Interviewer: The target is a Gfo/Idh/MocA family oxidoreductase from Bacillota.

Target sequence: MKKLNLAIVGYGGMGSYHGNNYLRENAKFEISGIFDIDASRYAAARENGIENYDRFHSKEEIAADASTDAVLIATPNDSHLEYVTFFAQAGKHIICEKPVALSSAEYAQMLEVCDKNKVVLMVHQNRRWDPDFLTVKKMYDKNALGKFCRIESRVQGANGIPGDWRKFEEKGGGMMLDWGVHLIDQMVYMLPELPESVYCRYFYGAGFEVDDGFRLEMNYNGGLSVEIAVDTNCFIPLPRWTVYGADGTAVIEDWALNGGIVKPVYSKDIKIAGIQAGNGFTKTMAYRTAESVVKSELDKVSPEPNAFYNEFYDVVVDHKEPLIRSSEVMNVMKIMEAAKRSAKENQVITIARH

Starting minibinder sequence: MLAFLRMALNQLNDAASTIDDYEDNPDASPAHRRMQLSDMSDFLDFAQDGLHMARAYMRVEGDDDPEHIELFARLQRRRERLFARFERDARAA

Predicted starting complex, target first:
């Protein structure tokens, strides 16, 4: 089997994670070396057992190395355009961490240079293989709940933004860039159409210049509404997913795939009784009785190790059509920009179609 | 499953080493110390991702091996202890 030689550009937390967990002892990849502007990163690479840890001390040395087929760009977000441009012009295939760029205009430049130089640019949207999302997608693809009416996608923690680069806007901090990029991508990937409009609010509860959470509503032609919520100060666990279909409701409570599906039983013999609701009575807001529903377990999807790198290999070596399409990444960038504009202007923003 | 737990363990070891070095060298340059805080955050997040994947795998595949359950629980407790140290260091910075 042909191995791809890959250099790691940026050997911080993210770069070392890729090296240690996806690329070491891999049948399809060799690490040709690392490059980082911080000299202390080379000792870390040595301690992690990267044999070629000291081979490259400039981006030019990687570019000149004929044996290096590809690069991983795991540097700070504001440097991505520079490195993508440079390595594309050197004929290297590219994996770039999310967010790929600070703007859709930057991403367009990246696409142009990669296309001109006939290299692959693949953005690390690894959460397309998250088992909770794939479980939702499986329900969608199989029409398990009937027509989806509403989707609630939540990633909520209780520990604030870390006291590092993530709290600075100029470094690409904030929850929209950190998590919104993934959660929006999951919708762009699963759903056949773009939203017709978005509305978004950013939260600044910790007093930093960046959003420490947000609420994003994505509204689709045909009536589907998606709510994406990210919070860093949520002290009560709430469901990761709630999915409302015409013929059932599903909940995925957490990353461990707890939850279930409840579907109605339709029968002439089943009557909906009213209930006491506060100081009043309601039939409309009554829950169904046990005999009028069927409860079932989620049809869970098992996680696959290293799925992203296997995809990259197949695209480069076997010329497979990429699962992570550049048009989809562009649409994610544009939706994020519309969300930011919506939050700034306190207005619903229409998504342009082309 | 063991691949996901091994990934989590690797990241917890990296987090622990980075936290220890940060706490033992308070006079390192401010730029270096900010990079260490970023690394700690990354390693702890990646460890949690590995633990989530291991849990999901065990649930889907029906893995009830007591040794796997105990290893998962041990790594989860270790992550929580390291995260508490990270939070204190980050707040003080």

All structures and binding outcomes here are computed predictions, and none has been measured.

Would M35K+S41Q strengthen how the binder grips the target?

Designer: No, the predicted grip is far weaker than that of the starting design, which remains our reference. On the binder's second helix, Met35 rests against target Asp38 and Arg41, and Ser41 against target Pro162. Lysine might be repelled by Arg41 and glutamine might crowd Pro162, but the variant has no reliable pose to check this against.

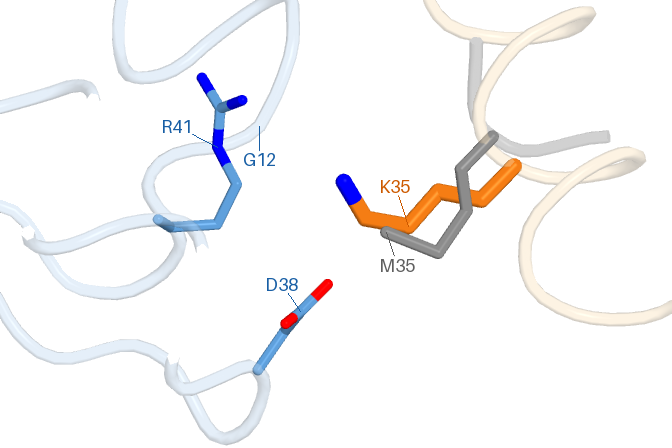
M35K is shown with the old side chain in gray, the new one in orange, and target Gly12, Asp38 and Arg41 in blue. These views use one predicted model apiece and draw its polar contacts as dashes; a bond that most other predictions lack is treated as absent in the text.

Interviewer: The A56V+F83S design and the reference bind about equally. True or false?

Designer: False; it is predicted to bind far worse. Binder Ala56 nestles against target Leu257 and Pro303, while Phe83, on the third helix, meets target Asn159. The new placement is uncertain, so branching at 56, the missing ring at 83, or both could be responsible.

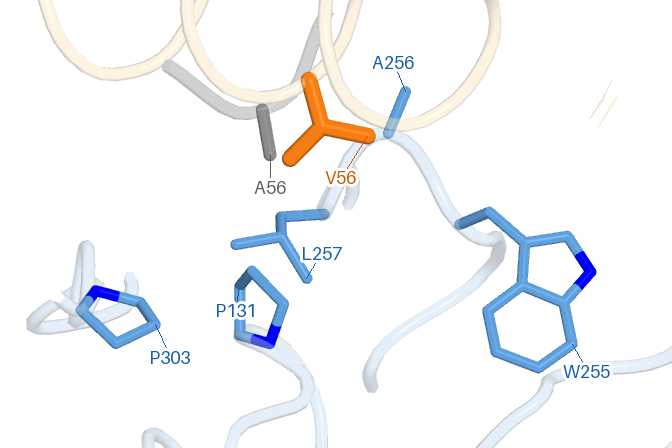
A56V is shown with target Pro131, Trp255, Ala256, Leu257 and Pro303.

Interviewer: Tell me plainly whether R59N helps or harms binding.

Designer: It helps predicted binding greatly and becomes the reference. Binder Arg59, on the second helix, hydrogen-bonds to target Asn258 and the Ala256 backbone, and leans on Lys300. Asparagine keeps only the backbone bond, and binder Met35 loses touch with target Asp38. Those losses don't explain the gain, though removing a positive charge beside Lys300 may relieve repulsion.

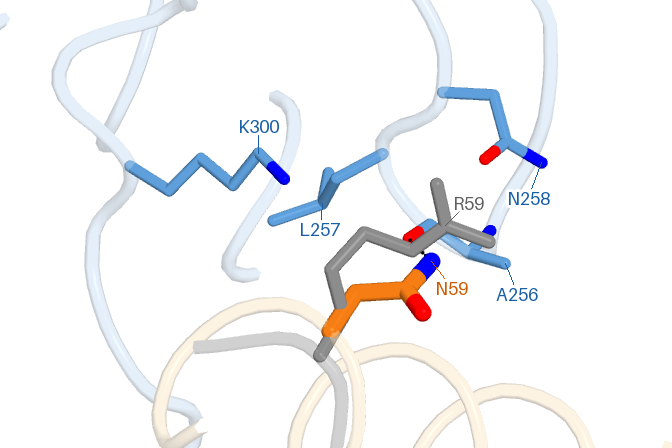
R59N is shown beside target Ala256, Leu257, Asn258 and Lys300.

Interviewer: For F46I+H52T, which way does binding move?

Designer: Sharply downward, in the prediction. Binder Phe46 covers target Gly13, Met14 and Tyr17, and binder His52 lies against target Trp255. Smaller, branched side chains may fit these surfaces less well than flat rings, but no dependable pose emerges, and I can't separate the two mutations.

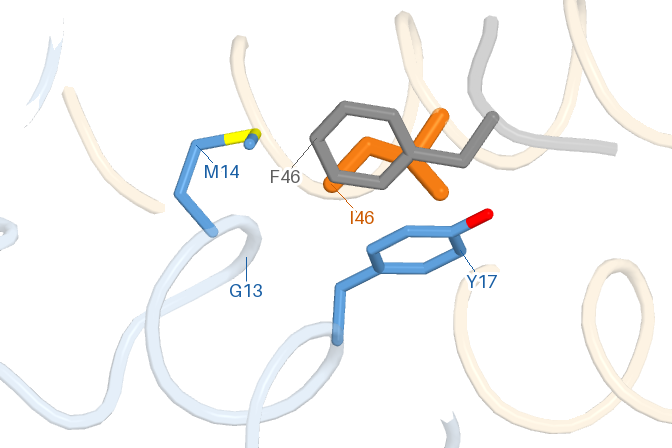
F46I is shown with target Gly13, Met14 and Tyr17.

Interviewer: Would A56Y tighten the grip?

Designer: No, it greatly weakens the modelled grip. The methyl group of binder Ala56 sits among target Ala256, Leu257 and Pro303. With tyrosine the binder has no convincing placement, which suggests that these loops leave too little room for a ring.

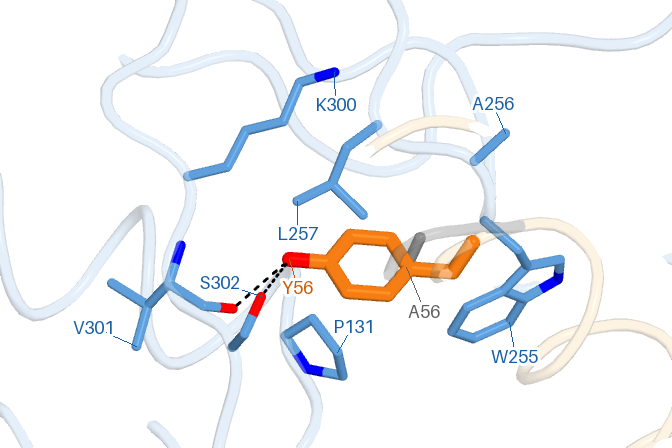
A56Y is shown with target residues including Pro131, Ala256 and Leu257.

Interviewer: Suppose I claim F4V+R55K binds about as well as the reference. True or false?

Designer: False; its computed binding is far worse. Phe4, on the binder's first helix, lies against target Pro303 and Pro305, whereas valine makes no lasting contact. Lysine at 55 touches target Ala256, as arginine does. Binder Met7, Asn10 and Ala56 also lose contacts with target Tyr22, Asn21 and Pro303 respectively, despite some new packing elsewhere. Aromatic rings stack well on proline, so I suspect F4V, though it isn't tested alone.

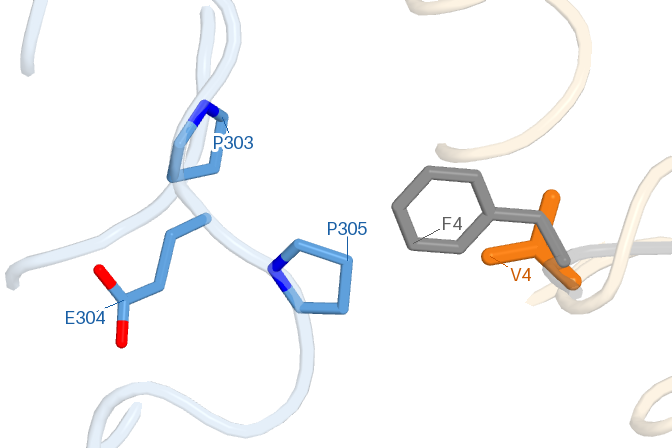
F4V is shown beside target Pro303, Glu304 and Pro305.

Interviewer: Does Q11E+A90V help or harm?

Designer: It helps predicted binding, and both mutations join R59N in the reference. On the first helix, Glu11 keeps glutamine's contact with target Tyr17 and adds a hydrogen bond to Asn21, although binder Met7 loses its contact with Tyr17. Position 90, on the third helix, has no consistent target contact before or after. A carboxylate is a good acceptor for asparagine's amide, so the new bond may explain the gain, but valine could contribute too.

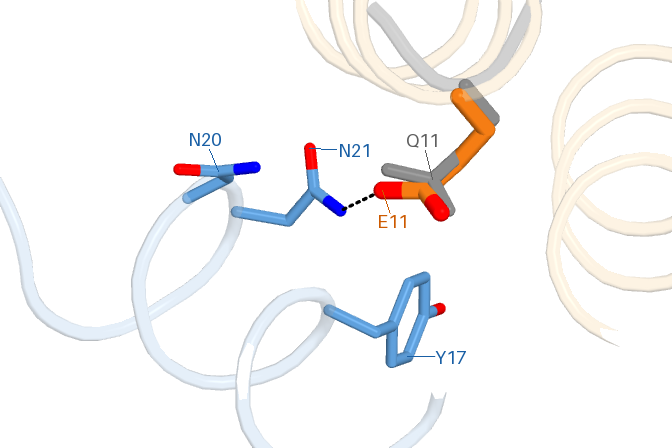
Q11E is shown with target Tyr17, Asn20 and Asn21.

Interviewer: In which direction, if any, does S38D+F46H shift binding?

Designer: Predicted binding stays about level, so the reference stands. Binder Ser38 touches target Asp164; aspartate there puts like charges close together, but also contacts target Trp165 and bonds to its backbone. Binder His46 keeps target Met14 and Tyr17 while giving up Gly13, whose backbone now bonds to binder Asp39. Binder Asn59 loses a bond to the target's Leu257 backbone. Gains and losses may cancel.

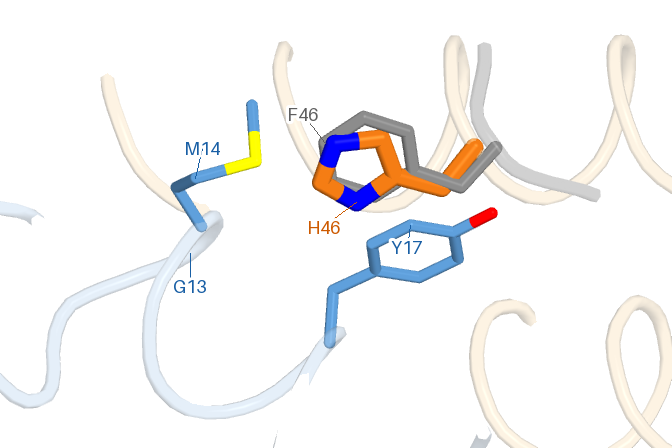
F46H is shown with target Gly13, Met14 and Tyr17.

Interviewer: Would D39P+F43R strengthen the binder's hold?

Designer: No, the expected hold is far weaker. Binder Asp39 forms a salt bridge with target Arg41, while proline makes no steady contact and may distort the second helix. Binder Arg43 trades phenylalanine's packing against target Gly13 for hydrogen bonds to that residue's backbone and to Ser16. These apparently can't compensate, especially as binder Met35 and Asp42 lose contact with target Arg41 and Gly13 respectively.

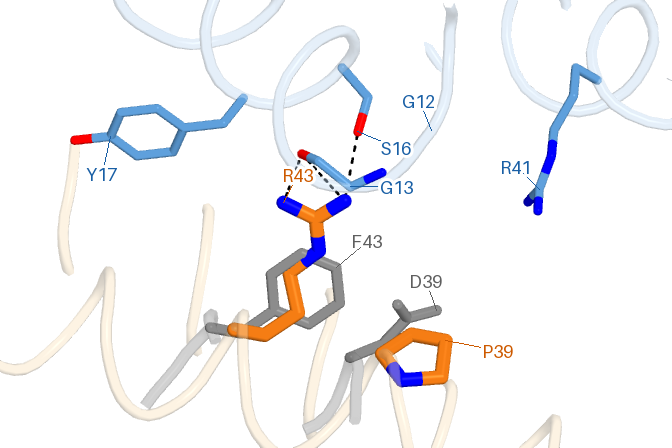
D39P+F43R is shown with target Gly12, Gly13, Ser16, Tyr17 and Arg41.

Interviewer: True or false: E11Y+V60E and the reference bind about equally?

Designer: False; the variant is predicted to bind far worse. Binder Glu11 engages target Tyr17 and Asn21, and binder Val60 lies along target Lys300, Val301 and Ser302. Tyrosine may forfeit the Asn21 bond, and glutamate may be costly to shield from water against that loop. Without a trustworthy pose, both ideas remain guesses.

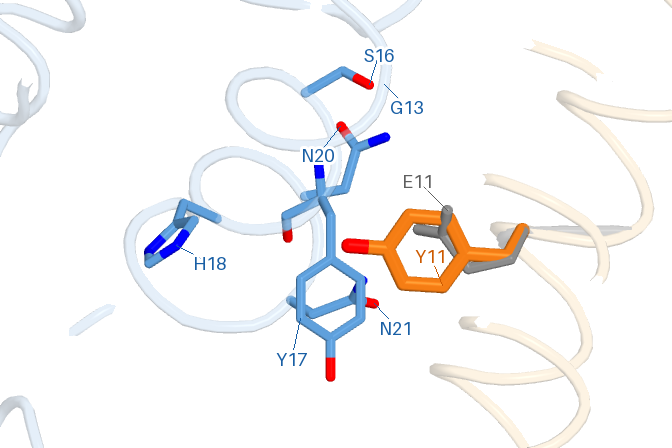
E11Y, laid onto the earlier design's pose, is shown with target residues including Tyr17, Asn20 and Asn21.

Interviewer: Plainly, is E61R a help or a harm?

Designer: A harm to predicted binding. Both glutamate and arginine at binder position 61 hydrogen-bond to target Ser302, but nearby binder Asn59 loses its bonds to target Lys300 and the Leu257 backbone. The longer, positive side chain may unsettle this end of the second helix.

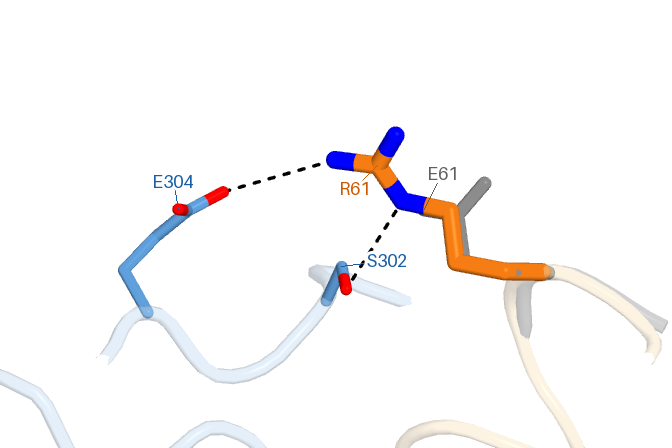
E61R is shown beside target Ser302 and Glu304.

Interviewer: For A3P+F46H, what is the direction of any change?

Designer: Upward: computed binding improves, and this becomes the reference. Binder Pro3 touches target Pro305 as alanine does, and proline is often tolerated in a helix's first turn. His46 again keeps target Met14 and Tyr17 and releases Gly13, whose backbone bonds to binder Asp39. Binder Met7 and Phe86 gain contacts with target Tyr17 and Pro162, while binder Phe4 and Asn59 lose theirs with target Glu304 and Leu257. F46H brings no net gain alongside S38D, so I can credit only the pair.

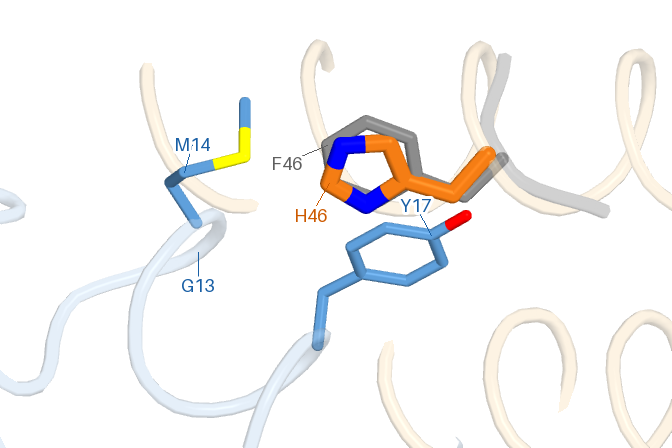
F46H is shown beside target Gly13, Met14 and Tyr17.

Interviewer: Would A56W give a stronger grip?

Designer: No, the predicted grip is far weaker. Binder Ala56 fits against target Leu257 and Pro303, and with tryptophan no credible bound arrangement appears. As with tyrosine, crowding is the likely cause, which also fits the design containing valine there.

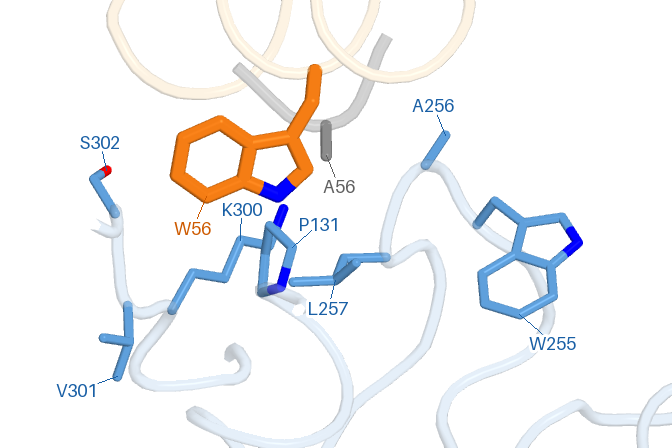
A56W is shown with target residues including Pro131, Trp255 and Leu257.

Interviewer: My claim is that M35E+V60D roughly matches the reference. True or false?

Designer: False; modelled binding is far worse, and the pose is unresolved. Binder Met35 lies against the oppositely charged target Asp38 and Arg41, so glutamate, like lysine earlier, could be repelled by one of them. Aspartate at 60 replaces valine's nonpolar contact with target Lys300, Val301 and Ser302. Either mutation could be responsible.

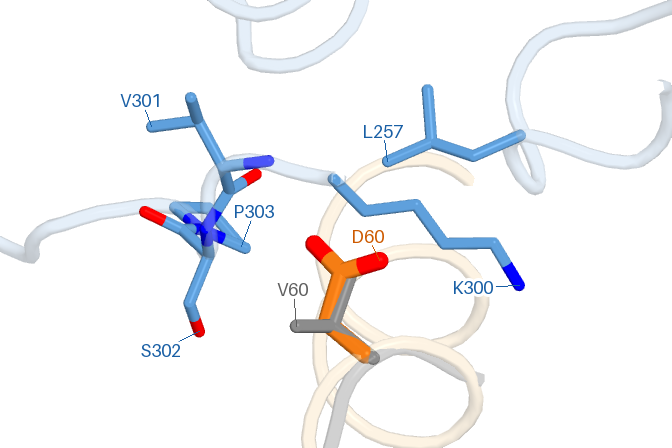
V60D, laid onto the earlier design's pose, is shown with target Leu257 and Lys300 through Pro303.

Interviewer: Tell me whether F43H+V60Q helps or harms.

Designer: It greatly harms predicted binding. Binder Phe43 lies over target Gly13, where the lack of a side chain lets a ring approach closely, and Val60 rests on the target's Lys300 to Ser302 stretch. Both replacements are more polar, and the binder can't be placed with confidence. Every polar substitute tried at 60 fares badly, but always alongside another mutation.

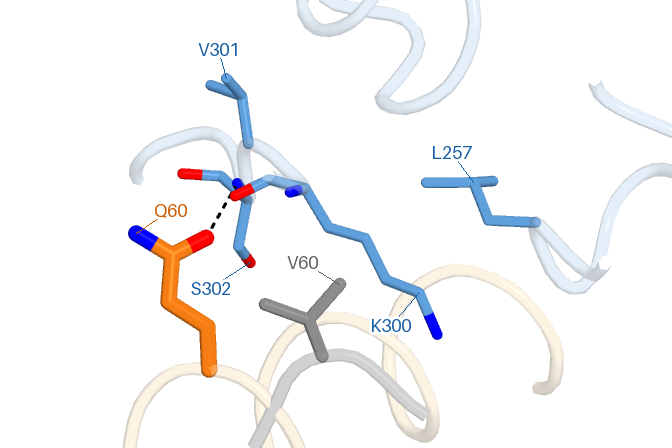
V60Q is shown with target Leu257, Lys300, Val301 and Ser302.

Interviewer: Which design ranks highest overall?

Designer: The one carrying A3P+Q11E+F46H+R59N+A90V. It is predicted to bind far better than the start, with a confidently modelled interface in which binder Val90 now touches target Gly163.

Its sequence is: MLPFLRMALNELNDAASTIDDYEDNPDASPAHRRMQLSDMSDFLDHAQDGLHMARAYMNVEGDDDPEHIELFARLQRRRERLFARFERDVRAA

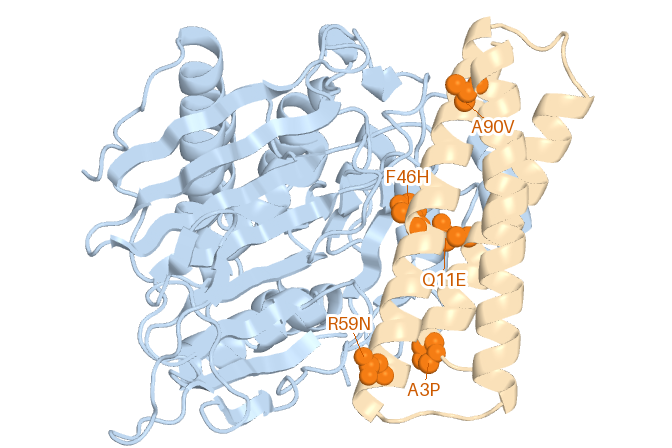
The whole final complex is shown with the target in pale blue, the binder in pale orange, and side chains that differ from the start as orange spheres.

Interviewer: What does this target want from a binder?

Designer: The predictions favor an interface carried mainly by the binder's second helix, whose Asp39, Asp42 and Asp49 pair with target Arg41, Arg166 and Arg127. The clearest preferences, from single mutations, are small alanine at 56, neutral asparagine over arginine at 59, and glutamate over arginine at 61.

Paired mutations suggest keeping nonpolar Met35 and Val60, and rings at 43, 46 and 52, with phenylalanine or histidine acceptable at 46. On the first helix, they favor Phe4 against the target's prolines and Glu11 bonding to target Asn21. The predictions argue against bulk at 56 and, less directly, against proline at 39, charge at 35 and polar side chains at 60.